Tuning a minibinder against a bacterial Fe/B12 periplasmic-binding domain

A tryptophan sat between a patch of hydrophobic helical surface and an arginine-bearing loop on the target, a bacterial Fe/B12 periplasmic-binding domain-containing protein. A 67-residue minibinder laid its second helix across the patch and its third along the neighboring loops. All structures and outcomes below were computed, so they are plausible predictions that no measurement has confirmed.

Target sequence: MQKKNAEDLILEFEKNVSNMSRSIDQWKKKPKVYFEEWDDPLICGIHWISELISLAGGIDIFANFSKGRKAENRLIKDSSLVIKENPDIILVSWCGKKFKIDKMLSRSGWSTINAVKKNHIHELDSSIILQPGPASLFDGMKILHDIFKNWSLKC

Starting binder sequence: SREKIMKEIKDIAKEIAKSPDFIELVKEWFRARVDLQKKYPDVSPAEFKDLTNELFDLAMDLLLKKR

In silico complex, binder last:
């Protein structure tokens, strides 16, 4: 049953963005975020995921890499780039397979990353976060915001 | 046909990519989804989801190329 029109969805989206913005304005610090779509090769998040991270209060460490939808443009060829950026939070959504944290922890040098040291590693349901639409724009963005807010509160 | 719908999807993506930023693009995408559903009521829910996801991805590609 299709009761909602576009304007209802737009108003809800605007309300959610406004509410998040007011919450974020009170944080002492925004977390640096690494979004991992795939583990071998390392693939970072797509352009609109980076936008969602920003709206939700995070700083996507690879926002400049997320310039298109093609995975080849989002390859992180040198995993030490993640170490160098030293993210506060790692978000994982390996499309089509379950996250195995021991595979991430075995990566050379990754034990020095803040998100790894403090166990700020979150697996996200790909059916929610990796599809544009109401699931990611409402549910996914709220999940991101709650993760980032919880991190900010612990600082 | 799917070919006809995909040509229209590409045209709509060009139009909504004229949005100044991500927030406005999302708003135009919501409007486009409603219009497309009315125009193509016989498209299955799963195929419609795939088509409108493609629309979103194409529009975002175009938006970022302008910048």

Each design was made from, and compared with, the best one so far, called the parent sequence.

After V34I+K49H+D57L+M60E, the binder was predicted to hold the target about as tightly as the parent sequence did. On its third helix, His49 and Leu57 gave up hydrogen bonds to target Gln131 and Trp48. Glu60 gained one to target His47 but sat near the like charge of target Glu51. Gains and losses may have cancelled, and the changes were not kept.

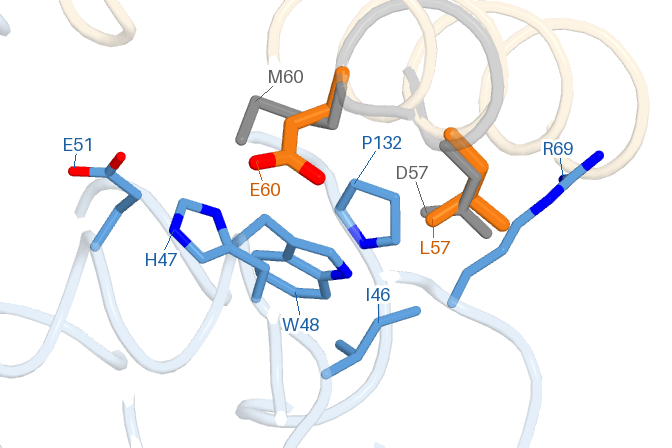
M60E and D57L beside target His47, Trp48, Glu51 and Arg69, with old side chains gray, new ones orange and target residues blue. Dashes in these pictures mark polar contacts in a single prediction; some don't hold up in repeat predictions, and the text doesn't count them.

The I23V+V34I variant was modelled as binding about as strongly as the parent sequence, which stayed in place. On the second helix, Val23 still met target Phe13 and Leu55, and Ile34 still met target Ala6. Trading one branched hydrocarbon for another seemed to matter little here.

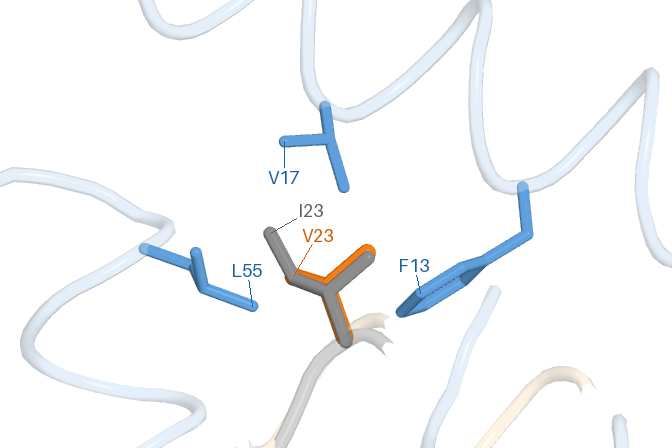
I23V beside target Phe13, Val17 and Leu55.

The K27N+F30R variant showed greatly reduced predicted binding. On the second helix, Lys27 had formed a salt bridge with target Glu14, while Phe30 had nestled among target Leu9, Ile10, Phe13, Leu137 and Phe138. The variant could not be placed reliably on the target, but putting a charge in that oily pocket was a plausible cause.

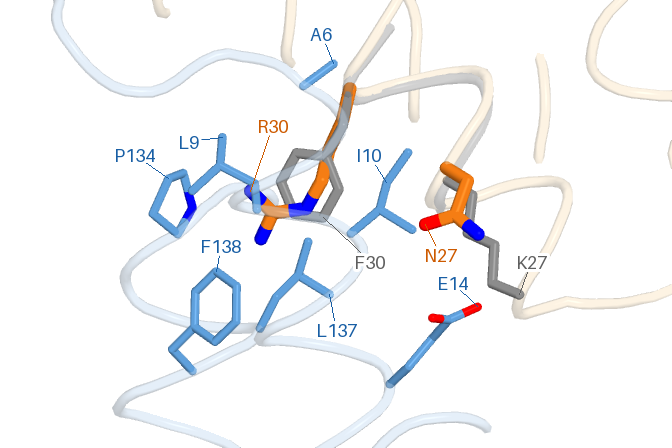
F30R and K27N, laid onto the earlier pose, near target Leu9, Ile10, Glu14 and Phe138.

The predicted affinity of K27R+F30M+K49L+N53L came out far behind that of the parent sequence. Binder Arg27 preserved the salt bridge, but Met30 no longer reached target Leu137, and Leu49 lost the hydrogen bond to target Gln131. A flexible methionine may fill the pocket less well than a ring, although no single change could be blamed.

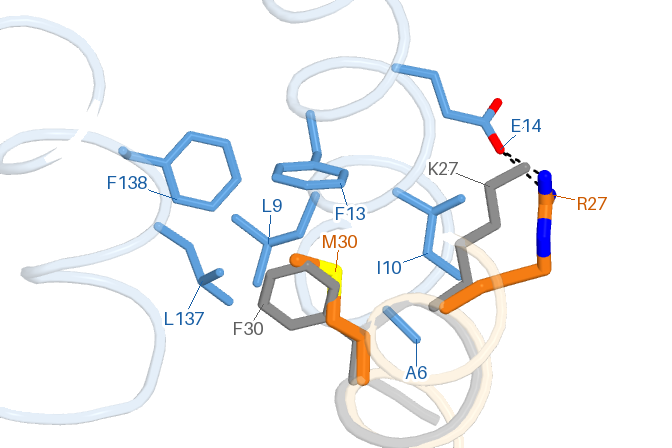
F30M and K27R near target Ile10, Phe13, Glu14 and Leu137.

For F30H+N53I+M60K+D61Q, the computed binding verdict was strongly unfavorable, and no dependable arrangement of the complex emerged. The changes made the binder's pocket residue polar, put a charge where Met60 had rested on target Trp48, and neutralized the partner of target Arg69. Any of these could have contributed.

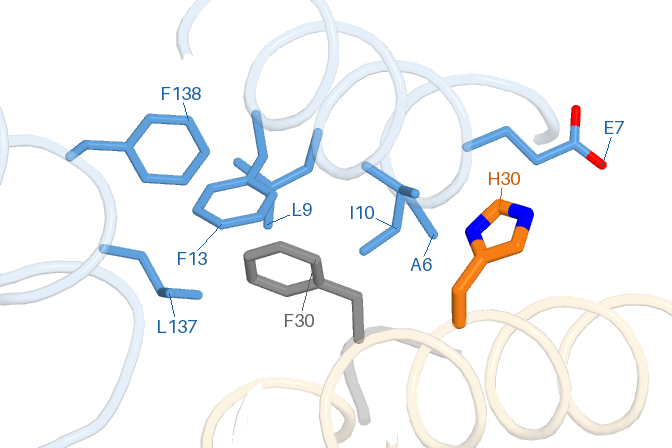
F30H among target Leu9, Ile10, Phe13, Leu137 and Phe138.

After F22V+F30Y+K49R+E54Y, the binder was expected to hold on far more loosely than the parent sequence. Its second-helix Phe22 had covered target Trp48, Glu51, Leu52 and Leu55, of which valine reached only Glu51. Binder Tyr30 lost target Phe13 and Leu137, perhaps because its hydroxyl suited the nonpolar pocket poorly. The salt bridges to target Arg69 also disappeared.

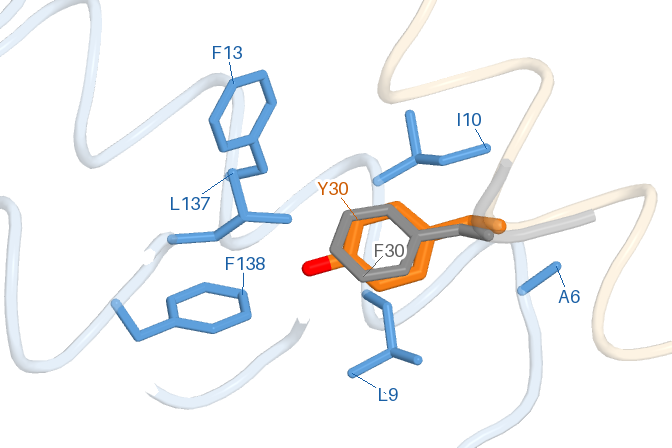
F30Y among target Leu9, Ile10, Phe13, Leu137 and Phe138.

The R31E+M60Y variant was predicted to bind about as strongly as the parent sequence and was not adopted. Reversing the charge at binder position 31 broke a salt bridge with target Glu7. Tyr60 stayed against target Trp48 and added hydrogen bonds to target His47 and Glu51, which may have compensated.

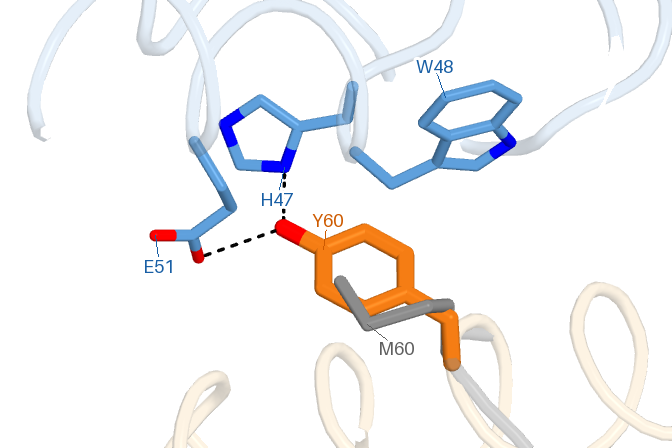
M60Y beside target His47, Trp48 and Glu51.

The R31F+Q37R+M60Q+L64F variant showed reduced binding in the model. Binder Gln60 still lay on target Trp48, and the larger Phe64 also reached target Ser66. However, binder positions 31 and 61 lost their salt bridges, and Phe30 slipped off target Phe13. The added aromatic surface apparently did not cover these losses.

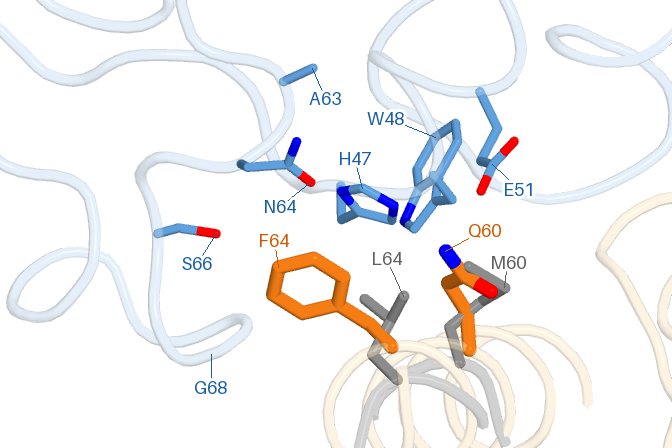
L64F and M60Q near target His47, Trp48 and Ser66.

Set against the parent sequence, the computed affinity of I23A+F30Y+E54R+D61L fell far behind. Binder Ala23 was too short to reach target Leu55, and Tyr30 again lost target Phe13. Replacing the third helix's Glu54 and Asp61 removed the negative charges paired with target Arg69, so both helices probably suffered.

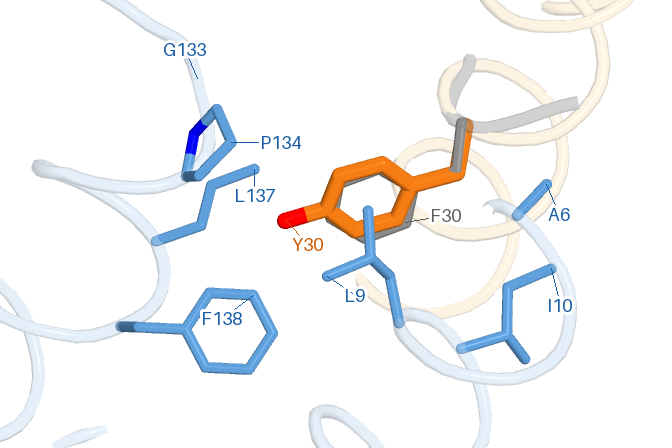
F30Y near target Leu9, Ile10, Leu137 and Phe138.

For N53A+F56M, the predicted binding verdict was favorable, and this design became the parent sequence. On the third helix, Asn53 had touched target Pro132, whereas alanine touched Gln131 as well. Met56 kept the old ring's contacts with target Trp48 and Pro132, and binder Asp50 replaced Lys49 in hydrogen bonding to target Gln131. Slimmer side chains may have let the helix settle against this loop, though neither change was tested alone.

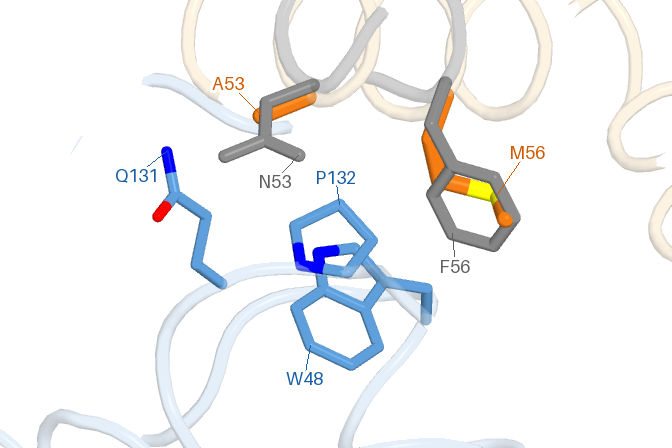
F56M and N53A beside target Trp48, Gln131 and Pro132.

After Q37D+A53F+L58D+M60K, the modelled binder held on far more loosely than the new parent sequence, and it shifted on the target. Phe53 met target Ser126 and Ser127 instead of Gln131 and Pro132, Asp58 lost target Arg69, and Lys60 left target His47 and Trp48. Bulk beside the loop or the new charges could have displaced the third helix.

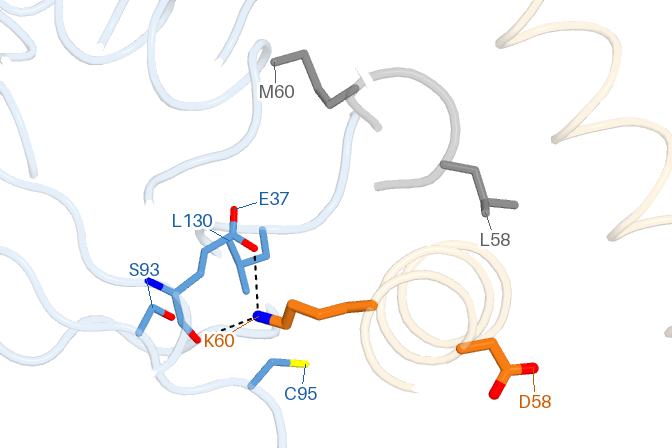
M60K and L58D, with the old binder laid onto the new pose, near target Glu37, Ser93, Cys95 and Leu130.

The W29H+M56V variant was computed to bind far less strongly than the parent sequence. The broad ring of Trp29, on the second helix, had lain over target Pro132, Gly133 and Leu137, a stretch that histidine only grazed. The shorter Val56 lost target Trp48. Reduced nonpolar coverage was a likely explanation.

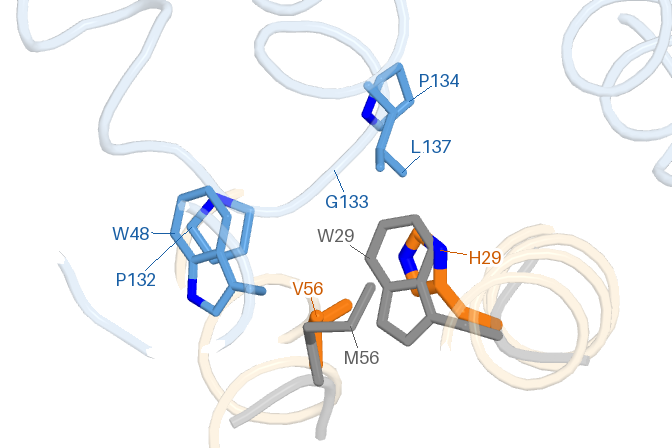
W29H and M56V near target Trp48, Pro132, Gly133 and Leu137.

The K27A+R31Y variant showed reduced predicted binding. Both new side chains still touched target Ile10, but the salt bridges to target Glu14 and Glu7 were gone. Since R31E had been tolerated in another design, losing Lys27, or both positive charges together, may have mattered more.

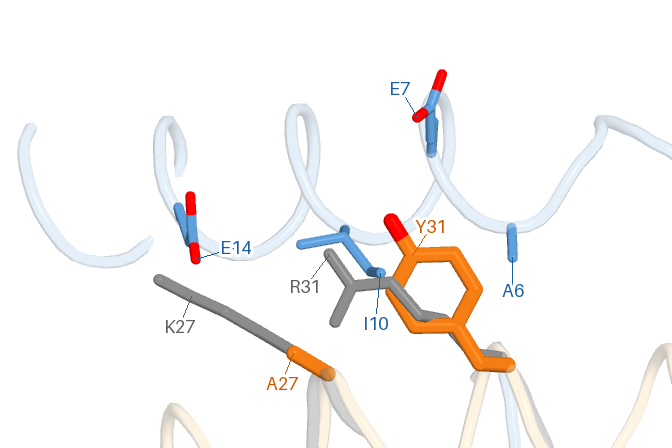
R31Y and K27A beside target Glu7, Ile10 and Glu14.

The expected affinity of W29Y+Q37R came out roughly even with that of the parent sequence, which was retained. Binder Tyr29 lost target Pro132 but still rested on Gly133 and Leu137, while Arg37 found no lasting partner. Tyrosine seemed a closer substitute for tryptophan than histidine had been.

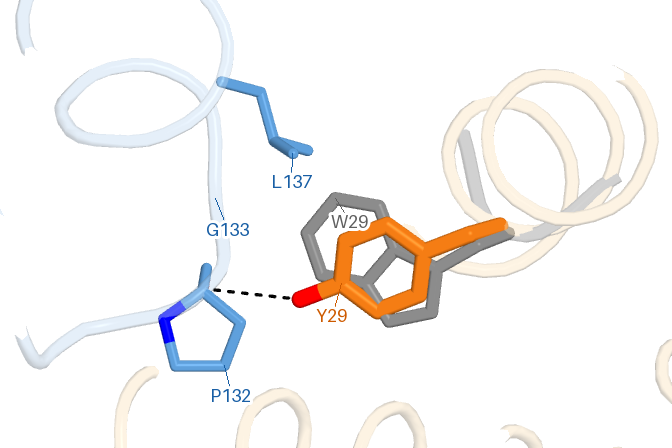
W29Y beside target Pro132, Gly133 and Leu137.

For K27G+A53L, the modelled binding verdict was unfavorable. Glycine removed the salt bridge to target Glu14 and may also have loosened the binder's second helix. Leu53 retained alanine's partners, but binder Lys49 and Asp50 lost hold of target Gln131, possibly through crowding.

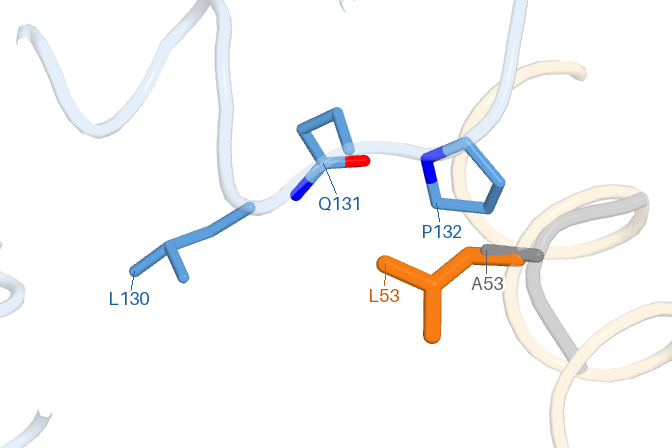
A53L beside target Leu130, Gln131 and Pro132.

After S1G+R33Y+D57L+L64V, the binder was predicted to hold the target more tightly than the parent sequence did, and these changes were carried forward. Leu57 gave up hydrogen bonds to target His47 and Trp48, stayed against Arg69 and reached Pro132, whose nonpolar ring suits leucine. Tyr33 stayed on target Pro134, Val64 added target Lys67, and Gly1 made no stable contact. D57L had also appeared in a neutral design, so the gain could not be assigned to it alone.

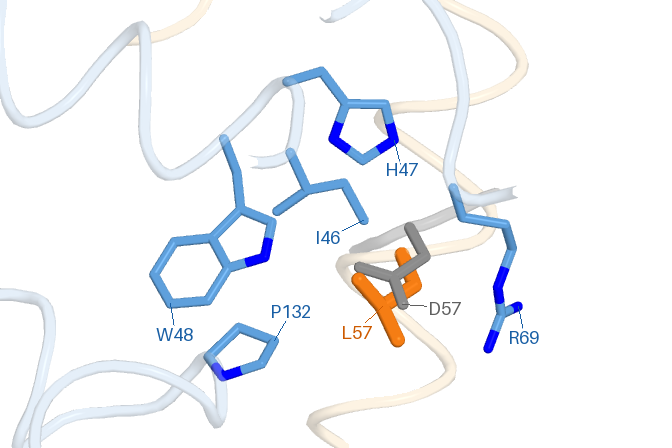
D57L among target His47, Trp48, Arg69 and Pro132.

The K38R+E54K variant was expected to bind about as strongly as this parent sequence and was not kept. Binder Arg38 only brushed target Asn5, and Lys54 lost the salt bridge to target Arg69. That pairing appeared dispensable, perhaps because binder Leu57 and Asp61 still engaged the arginine.

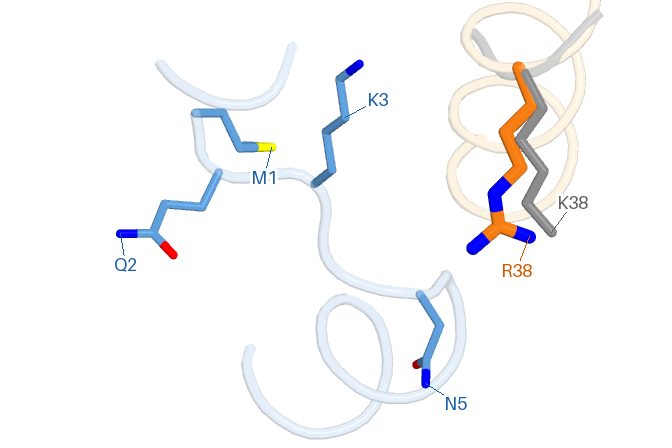
K38R near target Gln2, Lys3 and Asn5.

The I23T+K27R+Y33L+M56S variant showed sharply reduced computed binding, with no trustworthy placement from which to read new contacts. Binder Ile23 and Met56 had rested on target Leu55 and Pro132, so making both small and polar may have undermined the two helices at once.

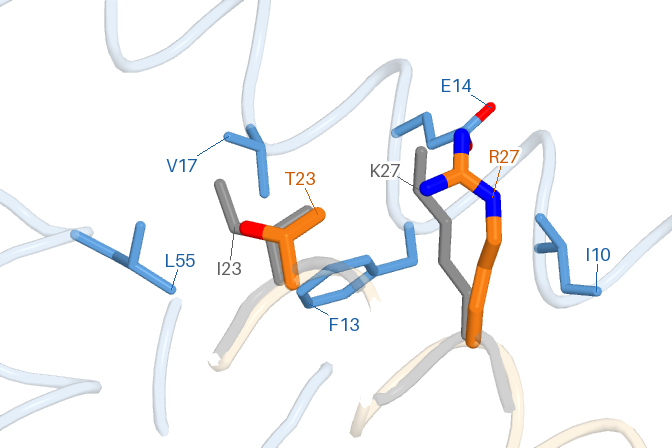
K27R and I23T near target Ile10, Phe13, Glu14 and Leu55.

The predicted affinity of K27M+F30Q+D50N+L58I came out far behind that of the parent sequence, and the binder's position was again uncertain. Methionine could not pair with the charge of target Glu14, and glutamine offered a polar amide to the hydrophobic pocket. Both were plausible causes, though neither was isolated.

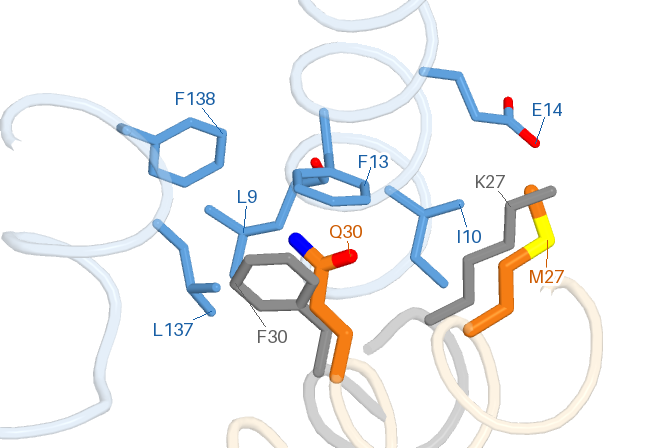
F30Q and K27M, laid onto the earlier pose, near target Ile10, Phe13, Glu14 and Phe138.

The best design overall combined N53A+F56M with S1G+R33Y+D57L+L64V. It was predicted to bind better than the starting binder, with a confidently modelled interface.

Final binder sequence: GREKIMKEIKDIAKEIAKSPDFIELVKEWFRAYVDLQKKYPDVSPAEFKDLTAELMLLAMDLLVKKR

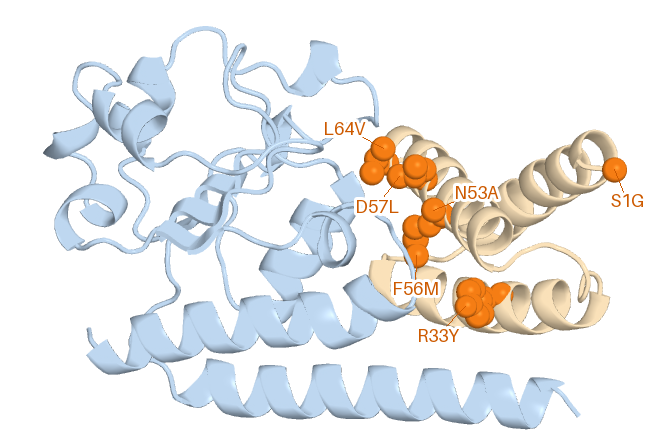
The whole final complex, with the target pale blue, the binder pale orange and side chains that differ from the start as orange spheres.

The predictions favored a hydrophobic second helix on the binder, with Phe30 in the pocket formed by target Leu9, Ile10, Phe13, Leu137 and Phe138. Every design that replaced Phe30 fared far worse, although each carried other changes. Around it they favored Phe22 against target Trp48 and Leu55, branched hydrocarbons at binder positions 23 and 26, a large aromatic at 29, and a positive charge at 27 facing target Glu14.

On the binder's third helix, the predictions favored small Ala53 with nonpolar Met56 and Leu57 around target Pro132, and retained Asp61 beside target Arg69. Binder positions 31, 34, 54 and 60 tolerated some variation, although both designs with Lys60 fared badly. The changes to avoid, judging from these combinations, were polar groups in the pocket, loss of the charge at binder position 27, bulk at 53, and short side chains at 22 or 56.